Interviewer: How does a small helical binder grip a surface where oily side chains lie among charged groups and exposed backbone? That is the problem on our target, bacterial small ribosomal subunit protein uS8.

The target sequence: MNFMDSISNMIIMLKNASLAGKESISFPSSKIKNAIAECLKKEGYVGQVSKKVKKGFPVLEIELVYTDKTPKITEVERISKQSRRVYFKMKDIHSIRNGSGLLVLSTPKGILSGKEARKEQVGGEALFKLW

The starting binder, 84 residues long: SNEKYIKKIEFLIKQLAKKLTPEQRFLLEKVRKIVRDAKKGNIPTPAEAKDLYKELMKELEDNIDALQIAMLIGMTIQQMIEAN

The predicted pose of the binder on its target:
């Protein structure tokens, strides 16, 4: 059992570090966190994503994004939890807040944004949304 | 052997102590207990480790520097559990 593999921890850190004005954050890497970070980078919500060693541990370091001193990430919402999984069919995926937010899913084709999942015609587990 | 994990956790406790606020310092004893128990051969159960980790994440939510160190502590505890 892996008690550390919490997407909630990752997205809370992204929100709180962004609101605190940090240039970057890092945390223990994992396959799914790495895939999420790349999805967020592709959609412009984070900057450079790199693997580094910190205090002797492999970590994923993520550059945070700001526009006019306003963080790109201001709110996060965990959708699917280990205790309650939430799945969307492709037809149920909708644009978030007039295109101003991002839905992230785990699909058979990998970690995709909502718009990518619709384009690829797949549904999946709704992990979280952020804006 | 568990000695390598214990040494890593002890090092991380020293780093964590530098980042905690006075109100958060009670967390040090909770992590130190893990070390004391492990030195006696008593490795935390996955449930005990999960409960400690959840408390660390909740109490350190607004203290990013401490939170990052606490995640490394959790990683090391997970590795120790998996080795036993």
């Amino acid at each position: 059992m892996n008690f550390m593999d919490s997407i909630s921890n990752m997205i809370i850190m992204l929100k709180n570090a962004s609101l605190a004005g940090k240039e970057s954050i890092s945390f223990p890497s994992s396959k799914i966190k790495n895939a999420i970070a790349e999805c967020l980078k592709k959609e412009g919500y984070v900057g450079q994503v790199s693997k580094k060693v910190k205090k002797g541990f492999p970590v994923l370091e993520i550059e945070l994004v700001y526009t006019d001193k306003t963080p790109k990430i201001t709110e996060v919402e965990r959708i699917s939890k280990q205790s309650r999984r939430v799945y969307f069919k492709m037809k149920d995926i909708h644009s978030i807040r007039n295109g101003s937010g991002l839905l992230v899913l785990s699909t058979p084709k990998g970690i995709l944004s909502g718009k990518e999942a619709r384009k690829e015609q797949v549904g999946g587990e709704a992990l979280f949304k952020l804006w | 052997s568990n000695e390598k994990y214990i040494k890593k956790i002890e090092f991380l406790i020293k780093q964590l102590a530098k980042k905690l606020t006075p109100e958060q310092r009670f967390l040090l004893e909770k992590v130190r207990k893990i070390v004391r128990d492990a030195k006696k051969g008593n490795i935390p159960t996955p449930a005990e480790a999960k409960d400690l980790y959840k408390e660390l994440m909740k109490e350190l939510e607004d203290n990013i520097d401490a939170l990052q160190i606490a995640m490394l502590i959790g990683m090391t505890i997970q590795q120790m559990i998996e080795a036993n």

Designer: It has to cover the oily patches while compensating polar groups for the water they lose. All structures and binding effects here are computed predictions, not experimental measurements.

Interviewer: Binder Gln78 hydrogen-bonds to the backbone of target Met1 and touches Phe3. Does mutating glutamine 78 to glutamate make the association less stable?

Designer: Yes, it is predicted to be less stable. No reliable pose emerges, so the contacts cannot explain why.

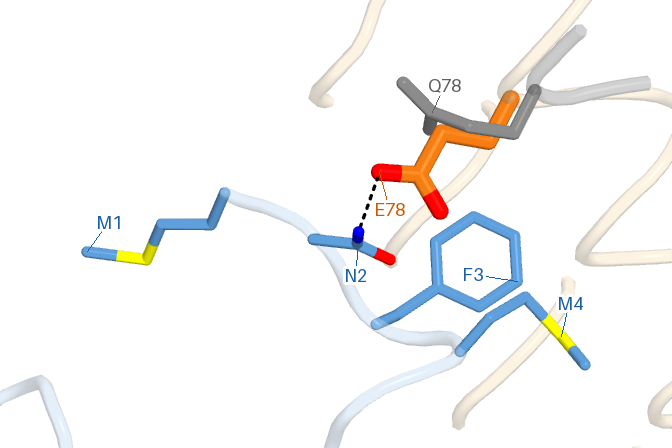
Glutamine 78 to glutamate near target Met1 through Met4, with the old side chain gray, the new orange and target residues blue. Here and below, any dashes link polar atoms that lie close in one sampled model; only those that persist from model to model count as bonds in the text.

Interviewer: Take glutamine 15 to tryptophan, glutamine 68 to leucine and glutamine 78 to leucine. The first glutamine grazes target Lys55, the second touches Met13 and hydrogen-bonds to Ser26, and the third holds Met1 and Phe3. Is binding lower or higher?

Designer: Lower, by prediction, with no dependable placement. Leucine side chains cannot make those hydrogen bonds, which may contribute.

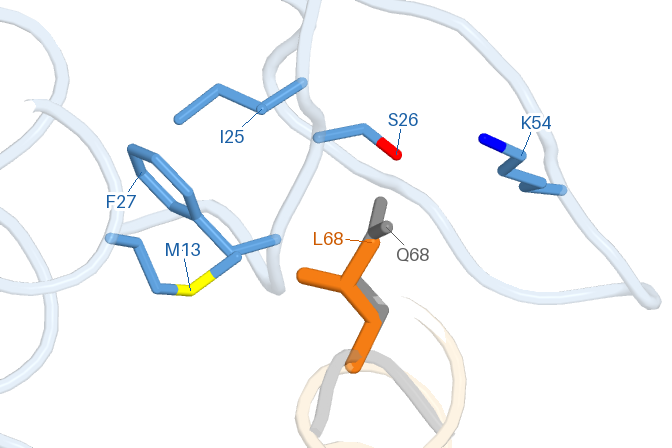
Glutamine 68 to leucine, overlaid on the earlier pose, near target Met13 and Ser26.

Interviewer: With glutamine 68 to glutamate alone, at that Met13 and Ser26 contact, does the binder become less sticky?

Designer: No, it is predicted to be stickier, and becomes the running best. Glutamate keeps the bond to the target's Ser26 backbone and adds a salt bridge with target Lys54, the likely source of the gain.

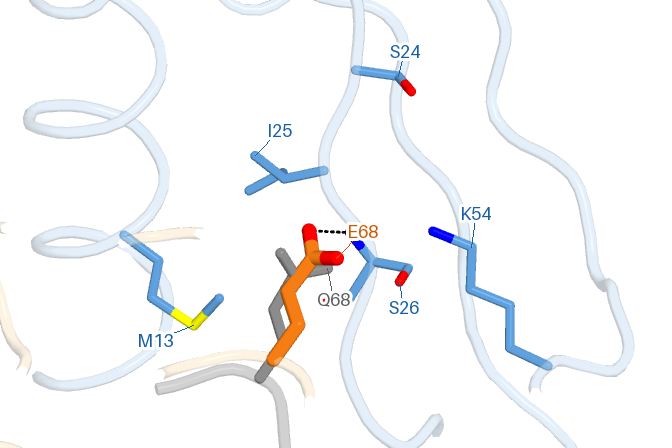
Glutamine 68 to glutamate near target Met13, Ser26 and Lys54.

Interviewer: Binder Leu12 grazes target Lys55 and Phe57, and binder Glu61 hydrogen-bonds through its backbone to target Asn16. So if I introduce leucine 12 to tyrosine and glutamate 61 to aspartate, does binding go down?

Designer: Yes, predicted binding drops sharply, leaving the pose uncertain. Tyrosine might crowd the interface, or aspartate might reshape its loop.

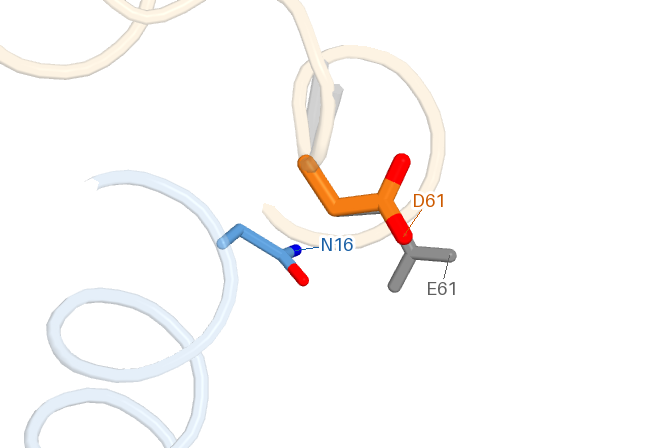
Glutamate 61 to aspartate, overlaid on the earlier pose, near target Asn16.

Interviewer: Consider phenylalanine 11 to histidine, glutamate 61 to serine and glycine 74 to glutamate. The originals respectively brush target Lys55, bond to Asn16, and skim Phe3 and Met4. Is the association less stable?

Designer: Yes, the modelled association weakens. Without a trustworthy pose or separate mutations, the cause stays open.

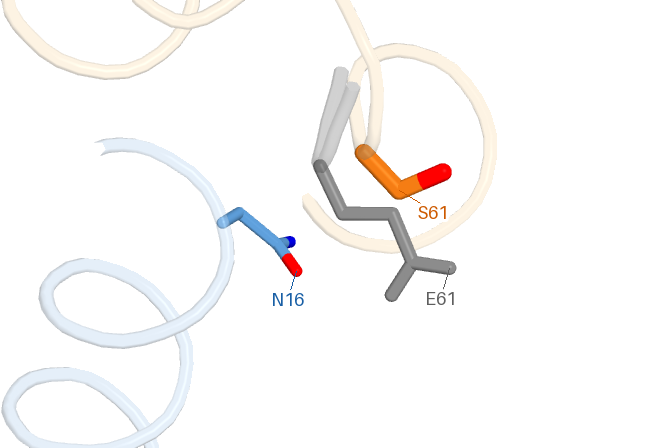
Glutamate 61 to serine near target Asn16.

Interviewer: What about tyrosine 53 to phenylalanine, isoleucine 64 to valine and leucine 67 to glutamine? In helix 3, the tyrosine meets target Phe3 and Met4. In helix 4, the isoleucine meets Asn16, Ala17 and Lys22, and the leucine Met13. Is binding lower or higher?

Designer: Higher in the prediction, so all three carry forward. Binder Phe53 adds target Asn9, the valine trades Lys22 for Ile25, and the glutamine keeps Met13 while hydrogen-bonding to Asn16. That may replace the bond binder Glu61 loses, though no mutation can be credited alone.

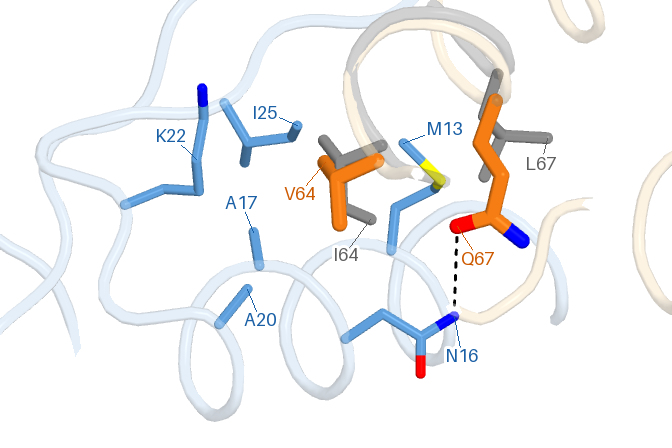
Isoleucine 64 to valine and leucine 67 to glutamine near target Met13, Asn16 and Ile25.

Interviewer: Binder Leu72, in helix 4, rests against target Phe57. With leucine 72 to phenylalanine, is the binder less sticky?

Designer: Yes, it is computed to be less sticky. The ring adds target Lys55 and Val59, but binder Leu12, Gln15 and Glu68 each lose a contact, suggesting that it fits awkwardly among these neighbours.

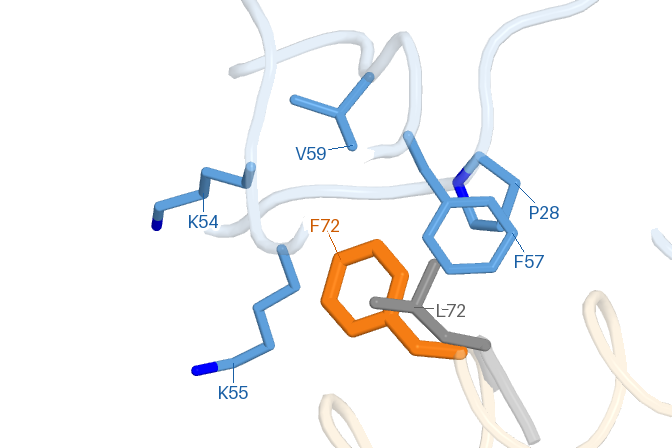
Leucine 72 to phenylalanine near target Lys55, Phe57 and Val59.

Interviewer: Binder Phe11 touches target Lys55, and binder Gln78 holds the target's first three residues. If I introduce phenylalanine 11 to tyrosine and glutamine 78 to glutamate, does binding go down?

Designer: No, predicted binding holds steady, and neither is kept. Tyrosine still meets Lys55 and glutamate bonds to the backbone of target Asn2 and Phe3, so they appear to do similar jobs.

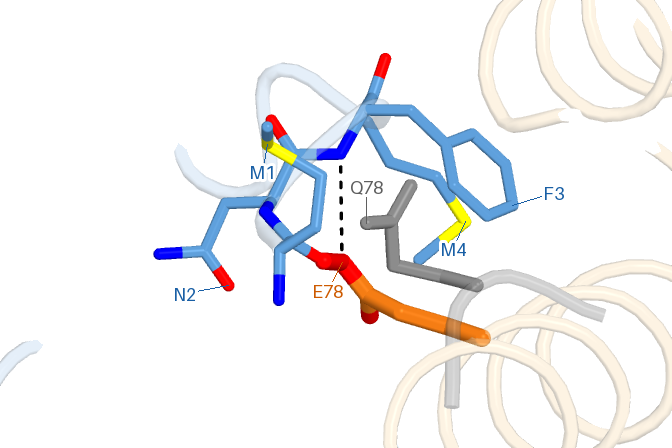
Glutamine 78 to glutamate beside target Met1 through Met4.

Interviewer: Binder Lys50 lies against target Phe3, while binder Glu68 touches target Ile25 and bonds to Ser26. Do lysine 50 to glutamine and glutamate 68 to tyrosine destabilize the association?

Designer: Yes, the predicted loss is large, with no settled pose. A bulky ring may not fit where the carboxylate bonds, though position 50 could also matter.

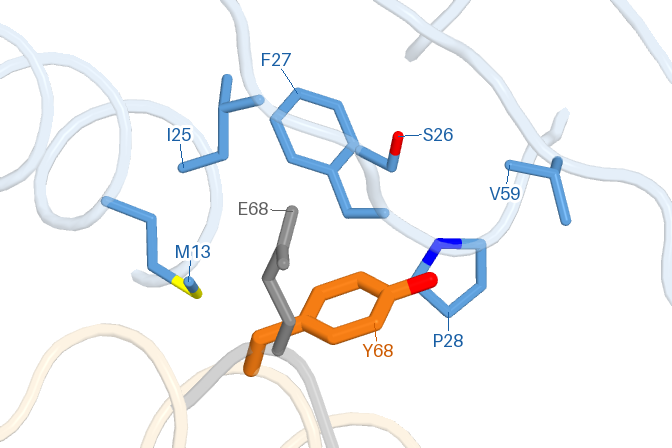
Glutamate 68 to tyrosine near target Ile25, Ser26 and Phe27.

Interviewer: Binder Gln78 and Ile81 both touch target Phe3. Is binding lower or higher after glutamine 78 to glutamate and isoleucine 81 to alanine?

Designer: Lower, as modelled. Glutamate still bonds to the target backbone, but alanine makes no lasting contact. Uncovering Phe3 may be the cost, although binder Met71 also shifts its contacts.

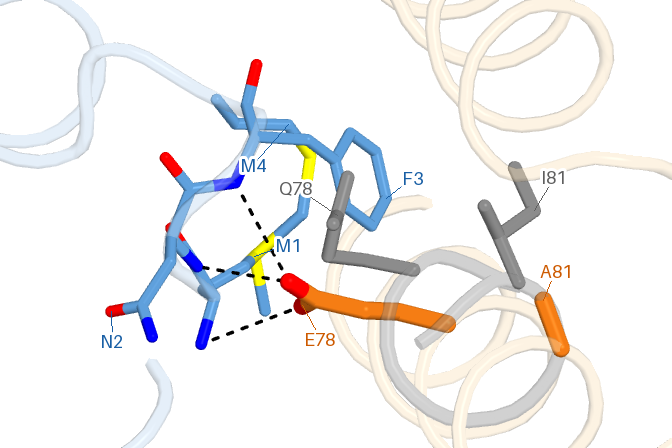
Glutamine 78 to glutamate and isoleucine 81 to alanine near target Met1 through Met4.

Interviewer: Now combine phenylalanine 53 to tyrosine, leucine 72 to phenylalanine and glutamine 78 to glutamate. The first site touches target Phe3, Met4 and Asn9, the second Phe57, and the third the N-terminus. Is the binder less sticky?

Designer: Yes, that is the prediction. Tyrosine bonds to target Asn9 but leaves Phe3, phenylalanine adds Val59, and glutamate bonds to Asn2. Binder Glu68 also loses its bond to the target's Ser26 side chain, so the losses may outweigh the gains.

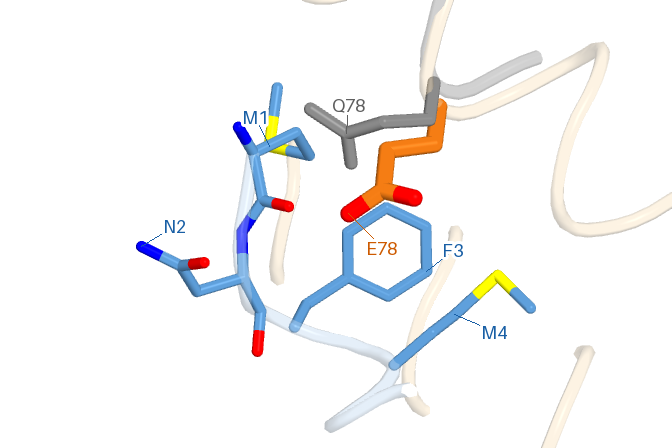
Glutamine 78 to glutamate with target Met1, Asn2 and Phe3.

Interviewer: Binder Asp65 pairs with target Lys22, binder Glu68 bonds to target Ser26, and binder Met75 covers target Pro28 and Phe57. With aspartate 65 to glutamate, glutamate 68 to glutamine and methionine 75 to glutamate, does binding go down?

Designer: Yes, computed binding drops. Glutamine keeps the Ser26 bonds, but position 65 loses its salt bridge. Position 75 leaves Phe57 and pairs with target Lys33, apparently too little compensation.

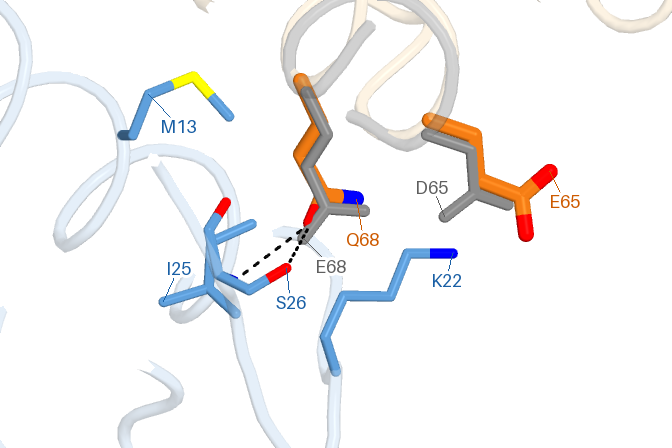
Glutamate 68 to glutamine and aspartate 65 to glutamate near target Lys22 and Ser26.

Interviewer: Consider leucine 72 to phenylalanine, methionine 75 to alanine and glutamine 78 to glutamate. The leucine and methionine share target Phe57, and the glutamine holds the N-terminus. Is the association less stable?

Designer: No, it is predicted to be more stable, and this variant becomes the running best. The ring spreads across target Ser26, Phe27, Pro28, Phe57 and Val59, while alanine keeps Pro28 and glutamate touches Phe3. Binder Lys8 gains a bond to the target's Gly56 backbone. Both earlier variants pairing this ring with binder Met75 fare worse, so alanine plausibly makes room for it.

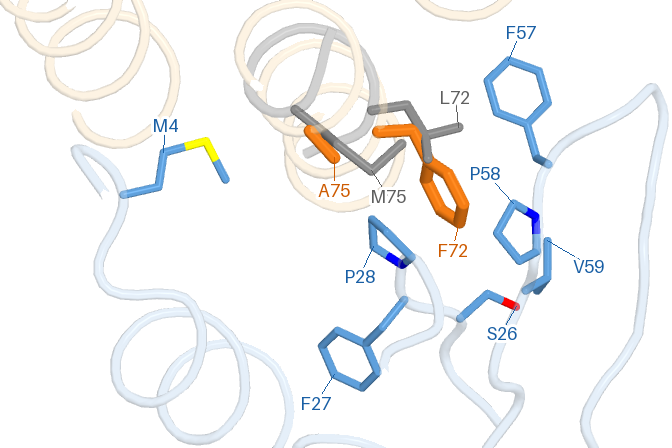
Leucine 72 to phenylalanine and methionine 75 to alanine near target Phe27, Pro28, Phe57 and Val59.

Interviewer: Binder Lys54 and Ile77 make no persistent target contact. Is binding lower or higher after lysine 54 to glutamate and isoleucine 77 to leucine?

Designer: Predicted binding is higher, and both are kept. Neither new residue holds the target, so the effect seems indirect. Elsewhere, binder Glu68 gains a salt bridge with target Lys22, and binder Met57 meets target Asn9.

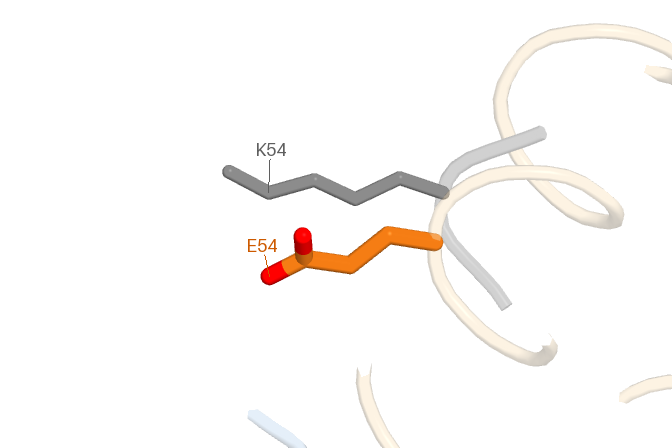
Lysine 54 to glutamate, with no target residue near enough to draw.

Interviewer: Binder Lys8 bonds to target Gly56 and, like binder Leu12, touches target Phe57. With lysine 8 to arginine, leucine 12 to alanine and, off the interface, leucine 77 to arginine, is the binder less sticky?

Designer: Yes, far less sticky by prediction. Binder Arg8 keeps Phe57 but loses the backbone bond, and the other two make no steady contact. A looser grip on that target loop may be responsible.

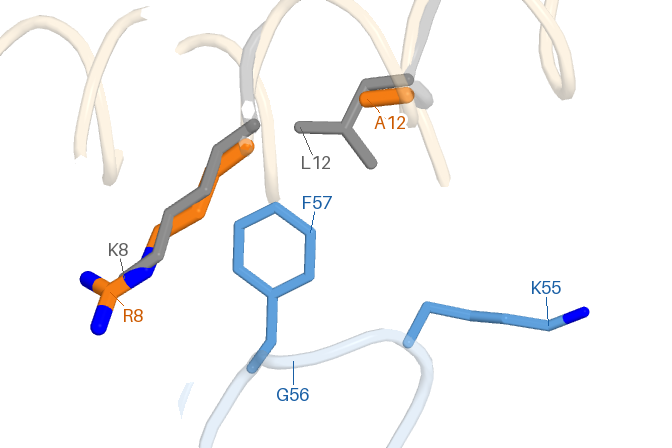
Lysine 8 to arginine and leucine 12 to alanine near target Lys55, Gly56 and Phe57.

Interviewer: Binder Phe11 meets target Lys55, while binder Glu78 touches target Asn2 through Met4, bonding to the Phe3 backbone. If I introduce phenylalanine 11 to tyrosine and glutamate 78 to lysine, does binding go down?

Designer: No, modelled binding goes up, and both join the running best. Tyrosine reaches target Phe57 as well, and lysine keeps the Phe3 contact and bond. Added ring packing may help, but the two effects cannot be separated.

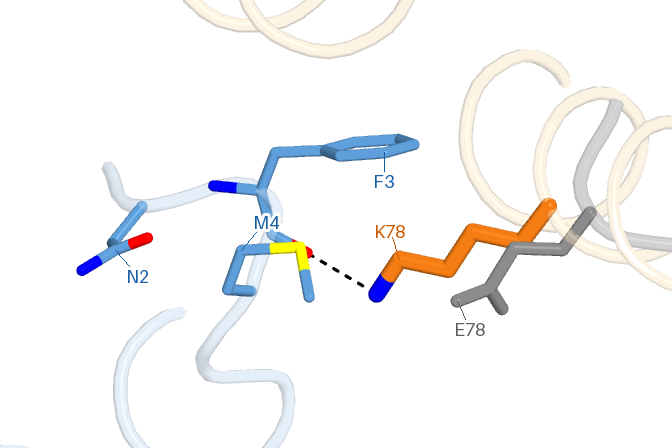
Glutamate 78 to lysine near target Asn2, Phe3 and Met4.

Interviewer: Binder Pro46, in helix 3, only brushes target Phe3. Does proline 46 to serine make the association less stable?

Designer: No, predicted stability is about the same, and proline stays. Serine is equally peripheral, probably explaining the indifference.

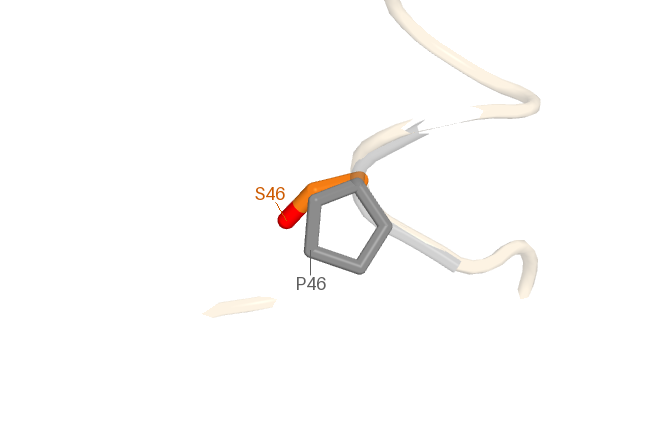
Proline 46 to serine, with no target residue close enough to show.

Interviewer: Take glutamate 68 to leucine, methionine 71 to isoleucine and lysine 78 to phenylalanine. The glutamate bonds to target Lys22 and Ser26, the methionine touches Asn9, Met13 and Phe27, and the lysine holds Phe3. Is binding lower or higher?

Designer: Much lower, as computed. Leucine meets target Met13 and Ile25, isoleucine trades Asn9 for Pro28, and phenylalanine lies on Met1 and Asn2. This packing probably cannot repay the lost salt bridge and backbone bonds.

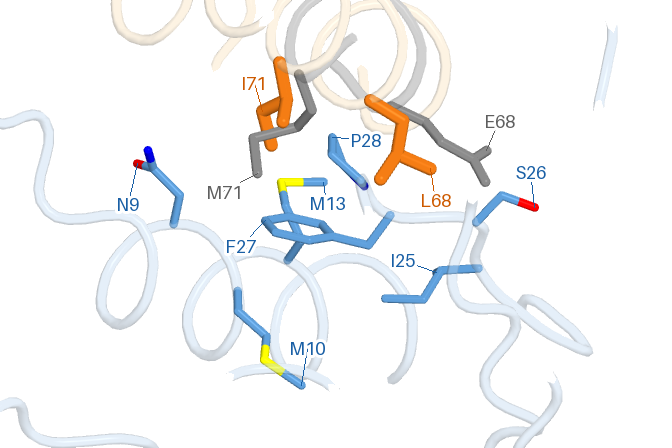
Methionine 71 to isoleucine and glutamate 68 to leucine near target Met13, Ser26 and Phe27.

Interviewer: Which design is best overall?

Designer: The variant that introduces Tyr11 and Lys78 into the binder, on top of Phe53, Glu54, Val64, Gln67, Glu68, Phe72, Ala75 and Leu77. It is predicted to bind far better than the start, with a confidently modelled interface.

Its sequence: SNEKYIKKIEYLIKQLAKKLTPEQRFLLEKVRKIVRDAKKGNIPTPAEAKDLFEELMKELEDNVDAQEIAMFIGATLKQMIEAN

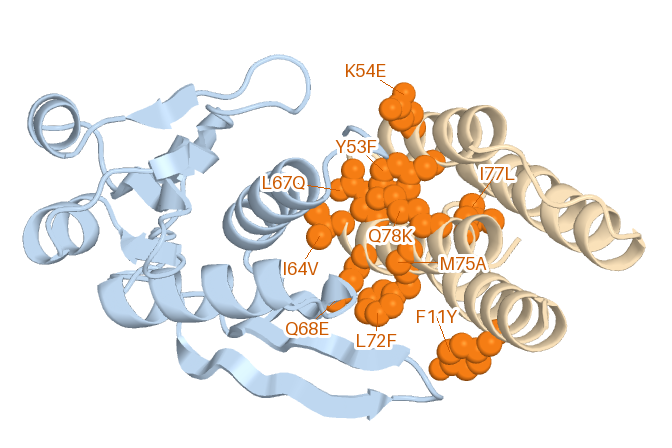
The final complex, target pale blue and binder pale orange, with side chains that differ from the start as orange spheres.

Interviewer: What does this target want from a binder?

Designer: The predictions favor mixed chemistry along binder helix 4. Its Asp65 and Glu68 pair with target Lys22, the glutamate also bonding to the Ser26 backbone, and its Gln67 bonds to target Asn16. Nonpolar Val64 and Met71 on the binder cover the target helix. An aromatic ring at 72 suits the target's Pro28 and Phe57 patch, apparently provided 75 is small.

On the flanks, they favor binder Lys8, Tyr11 and Leu12 around target Phe57, and binder Phe53 and Lys78 against target Phe3. Though mostly from combined mutations, they argue against leucine or tyrosine at 68, oily residues at 78, alanine at 12 or 81, and enlarging 72 without making room beside it.